# Mutating a minibinder against a gluconate 2-dehydrogenase subunit 3 family protein

Target, from Chloroflexota: MPTIDRQLTDVDRVVLTRVMDLIIPPAGDFPGAGGLGLAERLERASMRYGRLRSGLLTVLDAMSLDIASRIEGGFAALDEERQIAAVASVESDLPIQFSEFVELVYETYYTNSRVYEHIGWAGRPPQPEGFDLKPWDPTILEKIRTREPFWRGVR

Starting minibinder, 77 residues: DYSFAKEKISELEKKAEGMSLKEFAKELDEAIAEIYKNLEEQGLEDDEETYYFVFRLIALAWAFYFKKKGFLQIPLN

This is the structural model for those sequences.
Amino acid sequence: MPTIDRQLTDVDRVVLTRVMDLIIPPAGDFPGAGGLGLAERLERASMRYGRLRSGLLTVLDAMSLDIASRIEGGFAALDEERQIAAVASVESDLPIQFSEFVELVYETYYTNSRVYEHIGWAGRPPQPEGFDLKPWDPTILEKIRTREPFWRGVR
Amino acid sequence: DYSFAKEKISELEKKAEGMSLKEFAKELDEAIAEIYKNLEEQGLEDDEETYYFVFRLIALAWAFYFKKKGFLQIPLN
């Protein structure tokens, strides 16, 4: 399915933030993926490969067409049951794009330093002695946005 | 070639449900060390694409662990 590249609207970002919270919800006092304010970082990460960008836009476009959302004045106006039903419908209709979107949510969340601090992982594994390997670079997601998908060999 | 890295993480994921957070973190640290040693033997230790691949693999391993522990909600799965 071809998707024309476009800028995310404010409505898109509200929807994205809420869906990120549905995928990785708050736990106790710790925010979910949306509540951590990660939607903008996810959008930038999607720029890494045209397929990820296209997939994200395709999912958001499908969300905007949800009948209940349109009747009620927007996705955010729906109760949670209806929001989950809308997301379920998008996953059913677009399983590949949605699965890639979910993986992008996981990548964005589990590369965040506040998440690492929360789970008690020291922000990166220690290098074994005798290895001369670079430590994790917290800016690596920003660097990746211009590179081809490494696992697919996309040309 | 990332097949060693993928296999190491897959093996850890198969055991994840029975592990505490500290146990998984320790096993993941050890797996990462072995992965980097393998990548160094391939001459990939300073490659940015390799660094990103490992970084992503680690993030998805954490997502898998917390999904198995019931802390993540996948809307349909």
């Amino acid at each position: 399915m071809p998707t024309i590249d476009r800028q995310l609207t404010d409505v898109d970002r509200v929807v994205l933030t809420r869906v990120m919270d549905l995928i990785i919800p708050p736990a106790g006092d710790f925010p979910g993926a949306g509540g951590l304010g990660l939607a903008e970082r996810l959008e930038r990460a999607s720029m890494r490969y045209g397929r990820l960008r296209s997939g994200l836009l395709t999912v958001l476009d499908a969300m905007s067409l949800d009948i209940a959302s349109r009747i009620e004045g927007g996705f955010a106006a729906l109760d949670e049951e209806r929001q989950i039903a809308a997301v379920a419908s998008v996953e059913s209709d677009l399983p590949i794009q949605f699965s890639e979107f979910v993986e992008l949510v996981y990548e964005t969340y589990y590369t965040n330093s506040r998440v690492y601090e929360h789970i008690g992982w020291a922000g990166r594994p220690p290098q074994p002695e005798g290895f001369d390997l670079k430590p994790w670079d917290p800016t690596i997601l920003e660097k990746i946005r211009t590179r081809e998908p490494f696992w697919r060999g996309v040309r | 070639d990332y097949s060693f890295a993928k296999e190491k993480i897959s093996e850890l994921e198969k055991k994840a449900e029975g592990m505490s957070l500290k146990e998984f973190a320790k096993e993941l640290d050890e797996a990462i060390a072995e992965i980097y040693k393998n990548l160094e033997e391939q001459g990939l230790e300073d490659d940015e694409e390799t660094y990103y691949f490992v970084f992503r693999l680690i993030a998805l391993a954490w997502a898998f662990y917390f999904k198995k522990k019931g802390f993540l909600q996948i809307p349909l799965n």

In the starting model, binder helices 2 and 3 covered target Tyr106, Tyr110, Ile119 and Trp121, beside the acidic pair Glu103 and Glu107. The binder's C-terminal loop extended toward target Ile23, Ala88 and Glu91. All structures and binding outcomes here were computed, and none was measured.

## Leu28 to Phe and Ala59 to Ser

This variant was predicted to bind worse than the starting design. Binder Leu28 had rested against target Trp121, and binder Ala59 against target Glu107 and Tyr110. The variant could not be placed reliably on the target. Extra bulk at 28 or a hydroxyl at 59 may have spoiled the fit, but their effects were not separated.

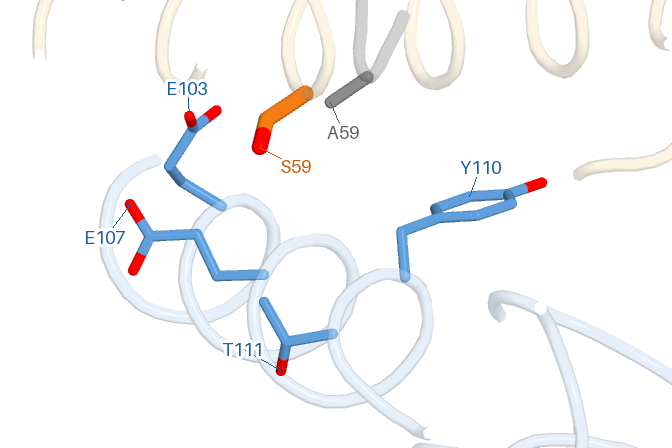
Ala59 to Ser, with the old side chain gray, the new one orange, and target Glu103, Glu107, Tyr110 and Thr111 blue. These views use one predicted model apiece and draw its polar contacts as dashes; only those that persist from model to model count as bonds in the text.

## Asp29 to Lys

Between Asp29 to Lys and the starting design, the predicted advantage went to the start. On binder helix 2, Asp29 had hydrogen-bonded to target Trp121, and with lysine no dependable complex emerged. A lysine side chain cannot accept a hydrogen bond and carries the opposite charge, either of which could have mattered.

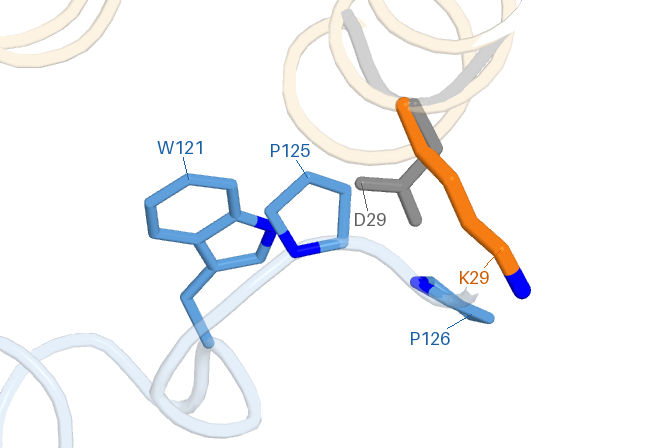
Asp29 to Lys, laid onto the earlier pose, beside target Trp121, Pro125 and Pro126.

## Leu76 to Pro

The computed consequence of Leu76 to Pro was a loss of binding. Leu76, in the binder's terminal loop, had lain against target Ala88 and Glu91, whereas the variant's placement was uncertain. Proline restricts the backbone and has less reach than leucine, which may have kept the loop from settling.

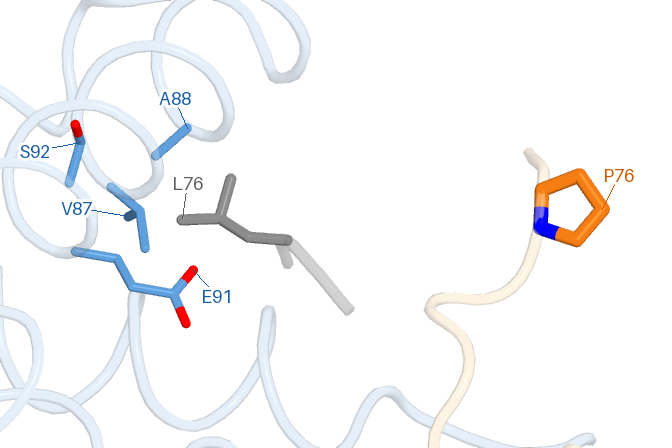
Leu76 to Pro, laid onto the earlier pose, near target Val87, Ala88, Glu91 and Ser92.

## Lys37 to Ala

The Lys37 to Ala variant was predicted to bind about as well as the start, and was not kept. Lys37, on binder helix 2, had no stable partner, while alanine touched target Trp151. Binder Tyr52 gained a hydrogen bond to the backbone of target Lys134, but binder Leu76 left target Glu91. These changes may have offset each other.

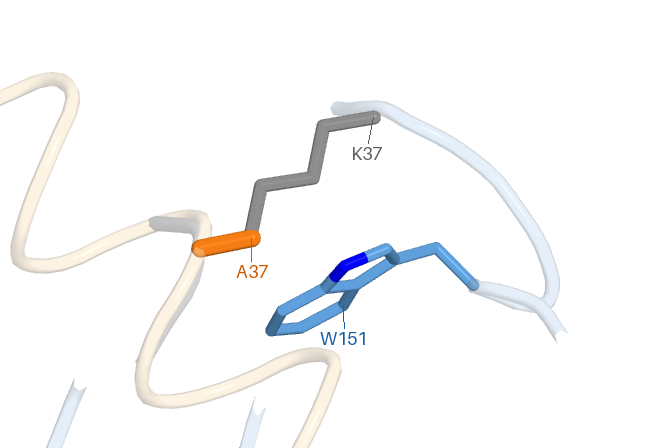
Lys37 to Ala near target Trp151, with the old binder laid onto the new pose.

## Leu76 to Val

Leu76 to Val against the starting design was roughly a tie in modelled binding, so leucine stayed. The binder shifted, and valine kept the contact with target Glu91 but not Ala88. A shorter hydrophobic side chain seemed tolerable here, suggesting that proline's difficulty involved more than size.

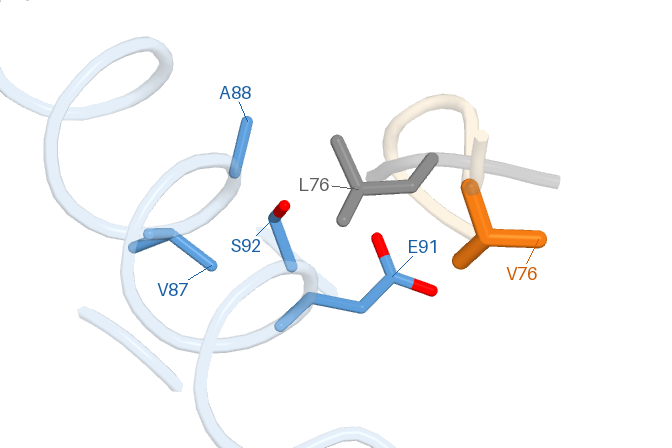
Leu76 to Val beside target Val87, Ala88, Glu91 and Ser92.

## Tyr52 to Ala and Gln73 to Leu

Together these mutations brought a loss in predicted binding. Tyr52, on binder helix 3, had hydrogen-bonded to target Arg48 and Glu107. Gln73, in the binder's loop, had touched target Pro25 and paired backbones with target Ile23. No convincing complex remained. Alanine cannot replace tyrosine's ring or hydroxyl, although the loop mutation may also have contributed.

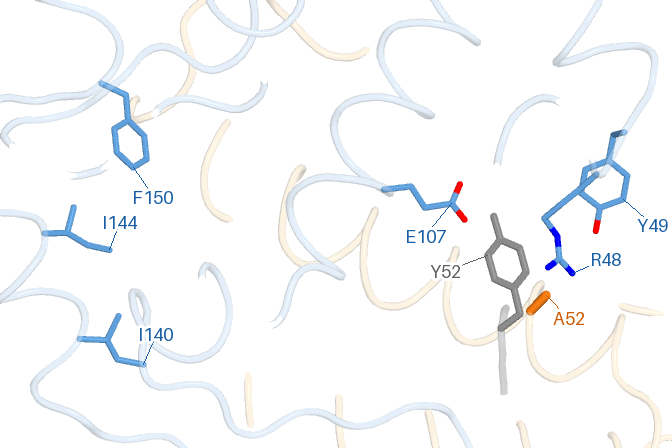
Tyr52 to Ala among target residues including Arg48, Tyr49 and Glu107.

## Tyr36 to Phe and Ala63 to Gly

This variant was a better predicted binder than the start, and both mutations were carried forward. Position 36, on binder helix 2, had no lasting target contact before or after. On helix 3, Ala63 had pressed against target Tyr106 and Tyr110, which glycine only grazed. The binder shifted, its Glu49 gaining a salt bridge to target Arg48 and its Leu76 leaving target Glu91. Removing a methyl group may have let the helix reseat, but neither mutation was tested alone.

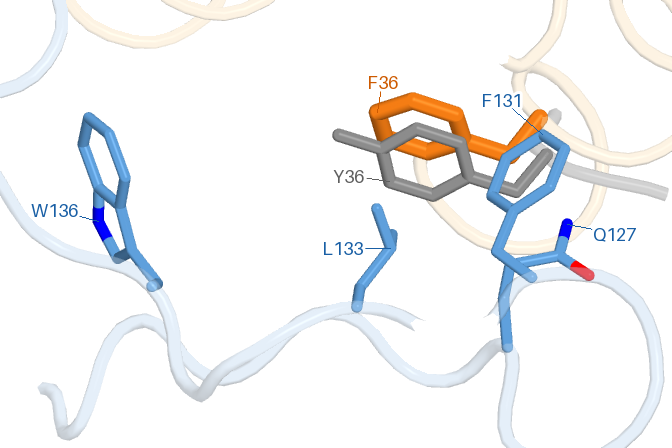
Tyr36 to Phe with target Gln127, Phe131, Leu133 and Trp136.

## Ile32 to Glu

Against the best design so far, Ile32 to Glu held a large predicted advantage and was kept. Ile32, on binder helix 2, had contacted target Trp121 and Pro126. Glutamate instead formed a salt bridge with target Arg124 and lay against Phe150. As the pose moved, the backbone of binder Ala25 replaced binder Asp29 in hydrogen-bonding to target Trp121, and the backbone of binder Leu76 bonded to target Glu91. Pairing an acid with the arginine plausibly favored this new seating.

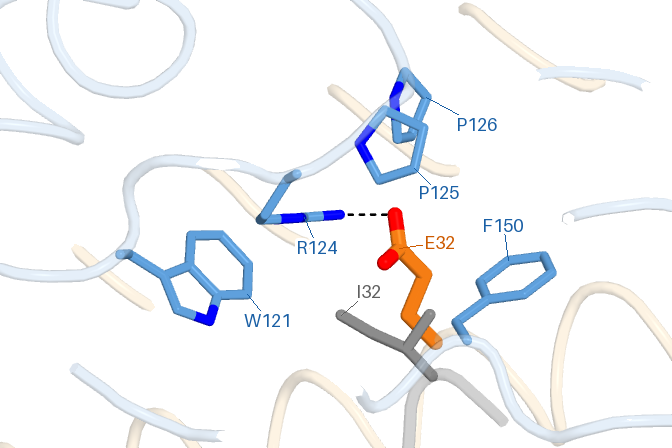
Ile32 to Glu near target Trp121, Arg124, Pro126 and Phe150.

## Glu32 to Asp

The consequence of Glu32 to Asp was a large loss in computed binding. The salt bridge disappeared, and aspartate only brushed target Gly123 and Arg124. In the shifted pose, binder Tyr51 met target Ile140 and binder Phe55 met target Arg124, without compensating. Aspartate has the same charge but is one methylene shorter, so reach appeared to matter.

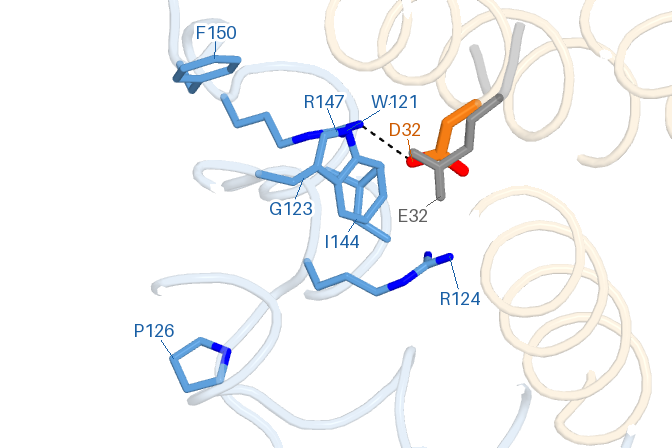
Glu32 to Asp among target residues including Gly123, Arg124 and Phe150.

## Ile74 to Val

The Ile74 to Val variant was predicted to bind far worse than the best design so far. By now this binder loop residue occupied a hydrophobic pocket of target Leu22, Ile23, Ile84, Val87 and Phe98. Valine reached only Leu22 and Val87, and probably underfilled it. Some packing appeared elsewhere, but binder Ala25 and Leu76 lost their backbone hydrogen bonds to the target.

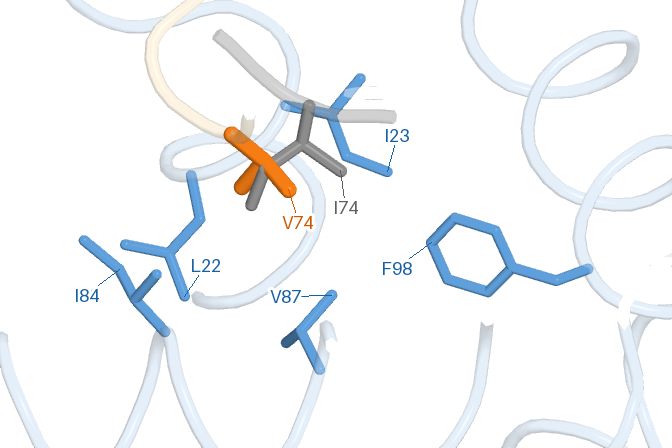
Ile74 to Val with target Leu22, Ile23, Ile84, Val87 and Phe98.

## Leu28 to Asn

Between Leu28 to Asn and the best design so far, predictions strongly favored the latter. Binder Leu28 had held helix 2 against target Trp121, and the variant found no reliable bound position. A polar amide is probably a poor substitute for leucine against an indole ring.

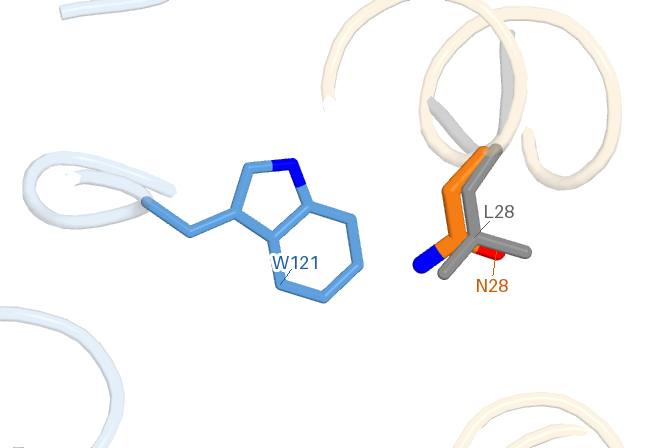
Leu28 to Asn, laid onto the earlier pose, beside target Trp121.

## Lys22 to Glu

Lys22 to Glu produced a loss in modelled binding. Neither residue at this position on binder helix 2 touched the target consistently. The pose nevertheless moved, bringing binder Tyr51 onto target Ile140 and breaking the bond from binder Ala25 to target Trp121. Direct contacts did not explain the result, though longer-range electrostatics might.

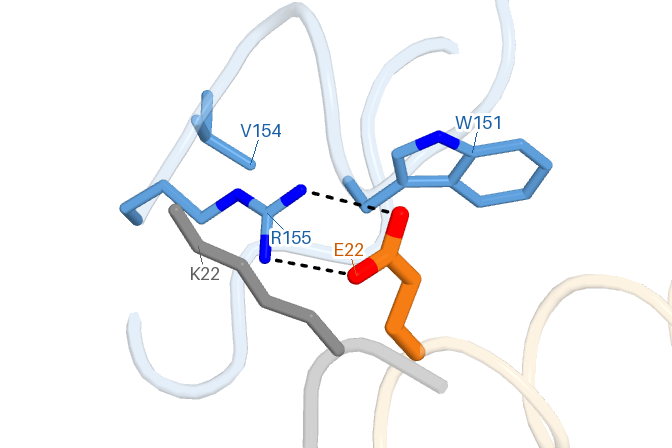
Lys22 to Glu with target Trp151, Val154 and Arg155.

## Ile74 to Phe

The Ile74 to Phe variant was a better predicted binder than the best design so far, and replaced it. The ring kept target Leu22, Ile23, Val87 and Phe98 and exchanged Ile84 for Ala88, while the residue's backbone hydrogen-bonded to target Tyr106. Binder Pro75 lost its packing against target Val102. Taken with the valine result, this suggested a pocket that rewarded fuller hydrophobic occupancy.

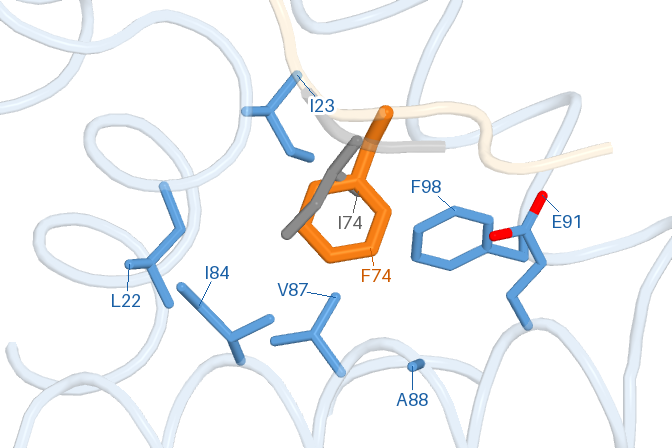
Ile74 to Phe among target Leu22, Ile23, Ile84, Val87, Ala88 and Phe98.

## Leu76 to Pro, revisited

Leu76 to Pro was at a predicted disadvantage against the best design so far. Binder Leu76 had touched target Ala88 and made a backbone hydrogen bond to target Glu91. Proline lay instead on target Val102, Glu103 and Tyr106, and binder Asn77 also lost its backbone bond to Glu91. With its constrained ring and no amide hydrogen, proline probably redirected the end of the loop.

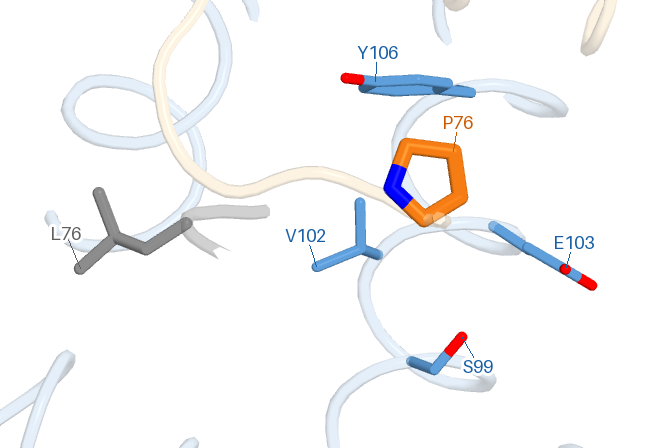
Leu76 to Pro near target Ser99, Val102, Glu103 and Tyr106, with the old binder laid onto the new pose.

## Arg56 to Lys

The computed effect of Arg56 to Lys was a large loss of binding. Arg56, on binder helix 3, had formed salt bridges with target Glu103 and Glu107, despite the nearby positive charge of target Arg51. Lysine merely leaned on Glu103. The binder shifted, losing the links from its Glu48 to target Arg48, its Glu49 to target Tyr49, and its Ala25 to target Trp121. Arginine's broad guanidinium group apparently spanned the acids in a way lysine's amine could not.

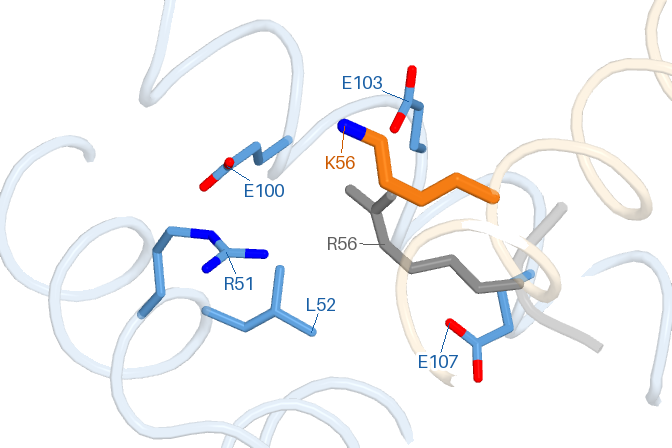
Arg56 to Lys beside target Arg51, Glu100, Glu103 and Glu107.

## Phe55 to Asp

The Phe55 to Asp variant was expected to bind about as well as the best design so far, and was not adopted. Phe55, on binder helix 3, had contacted target Gln127 and Phe131, while aspartate only skimmed target Thr111 and Arg124. Binder Asp29 lost a salt bridge to target Arg124, and binder Tyr51 left target Ile144. The contacts did not explain why these losses cost so little.

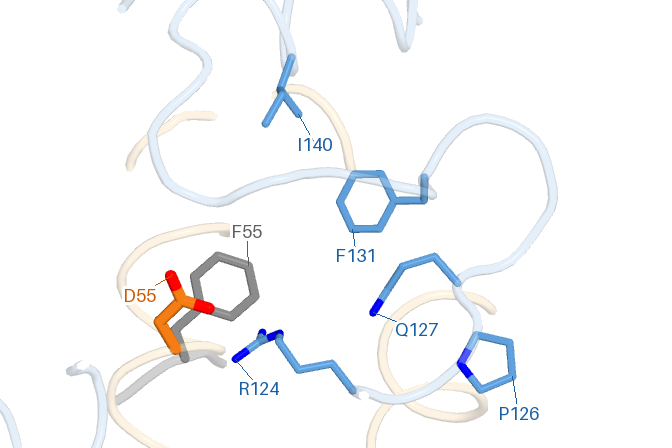
Phe55 to Asp with target Arg124, Gln127 and Phe131.

## Phe74 to Thr

Between Phe74 to Thr and the best design so far, the predicted advantage lay heavily with the latter. Binder Phe74 had filled the pocket around target Leu22, Val87 and Phe98, and with threonine the complex could not be modelled confidently. A small, partly polar side chain probably failed to anchor the loop, consistent with the valine result.

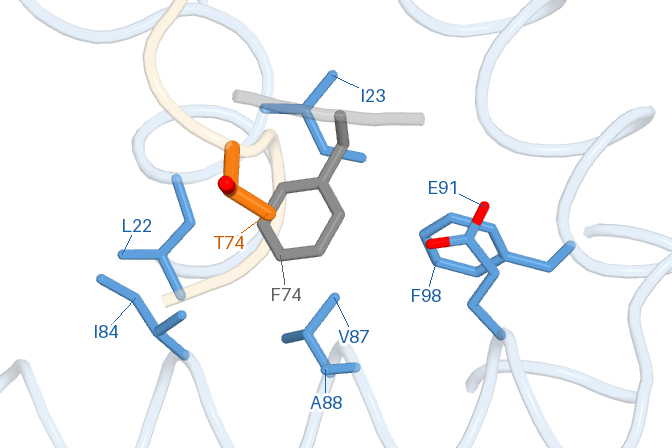
Phe74 to Thr, laid onto the earlier pose, among target Leu22, Ile23, Val87 and Phe98.

## Phe66 to Arg

Phe66 to Arg caused a large drop in predicted binding. Phe66, on binder helix 3, had nestled against target Tyr110 and Ile119, and the variant had no trustworthy placement. Burying a charge on this largely nonpolar patch would likely mean shedding water without gaining a partner.

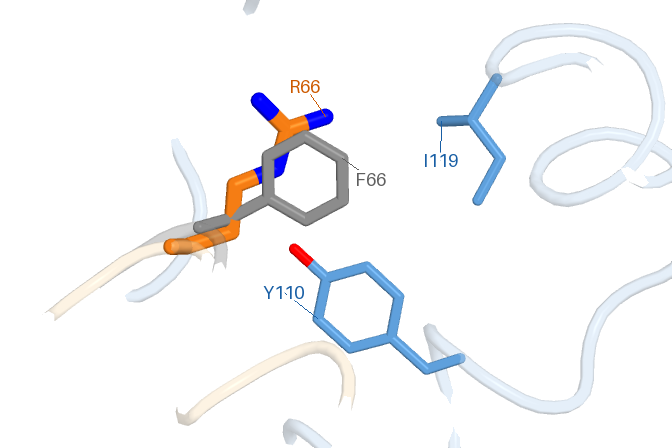
Phe66 to Arg, laid onto the earlier pose, beside target Tyr110 and Ile119.

## Pro75 to Leu

The Pro75 to Leu variant was a worse predicted binder than the best design so far. Proline, in the binder's loop, had made only glancing contact with the target. Leucine lay against target Ser99, Val102 and Tyr106 and bonded through its backbone to target Glu91. Further contacts appeared elsewhere, but binder Phe74 lost its backbone bond to target Tyr106, and binder Phe55 left target Phe131. Proline's value may have been in shaping the loop beside Phe74.

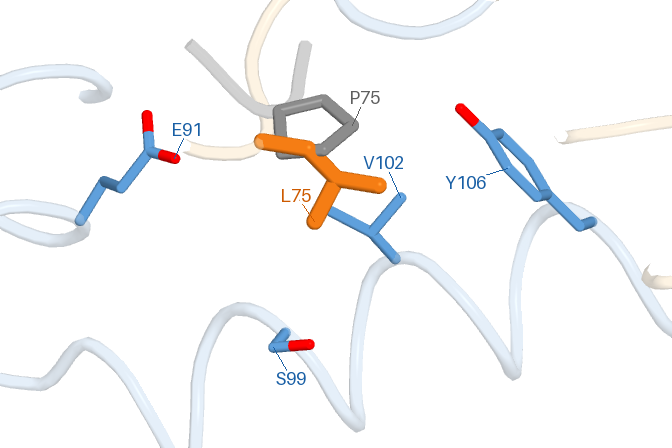
Pro75 to Leu near target Glu91, Ser99, Val102 and Tyr106.

## The final design and what the target favored

Best design overall: DYSFAKEKISELEKKAEGMSLKEFAKELDEAEAEIFKNLEEQGLEDDEETYYFVFRLIALAWGFYFKKKGFLQFPLN

It carried Ile32 to Glu, Tyr36 to Phe, Ala63 to Gly and Ile74 to Phe. It was predicted to bind far better than the start, with a confidently modelled interface.

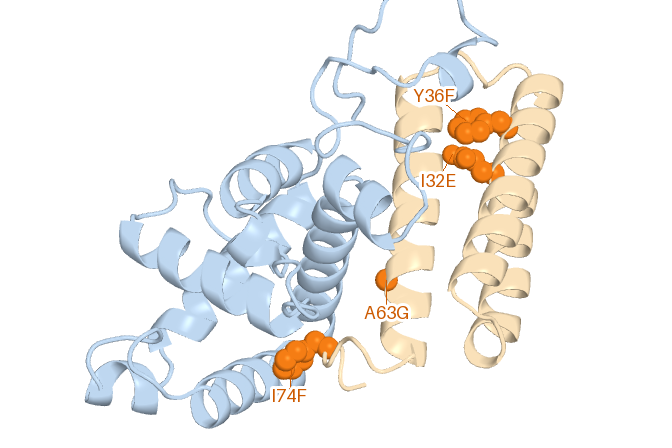
The final complex, with the target pale blue, the binder pale orange, and side chains that differ from the start as orange spheres.

The predictions favored hydrophobic anchors across the binder: Leu28 against target Trp121, Phe66 against target Tyr110 and Ile119, and a large side chain at 74 in the pocket around target Leu22, Val87 and Phe98. There, phenylalanine outperformed isoleucine, and valine and threonine fared badly.

Charged positions needed suitable geometry as well as sign. The models preferred arginine at binder 56, facing target Glu103 and Glu107, and glutamate at binder 32. Glu32 paired with target Arg124 when introduced, but binder Asp29 held that bridge in the final model, so the lasting role of Glu32 was less clear. Binder Phe36 and Gly63 were supported only as a pair.

The predictions argued against polar or charged replacements for the anchors, shorter side chains of the same charge at binder 32 and 56, and charge reversals at 22 and 29. In the binder's loop they favored keeping proline at 75 and avoiding it at 76. Alanine at 37, aspartate at 55 and valine at 76 were tolerated where tried, but brought no predicted gain.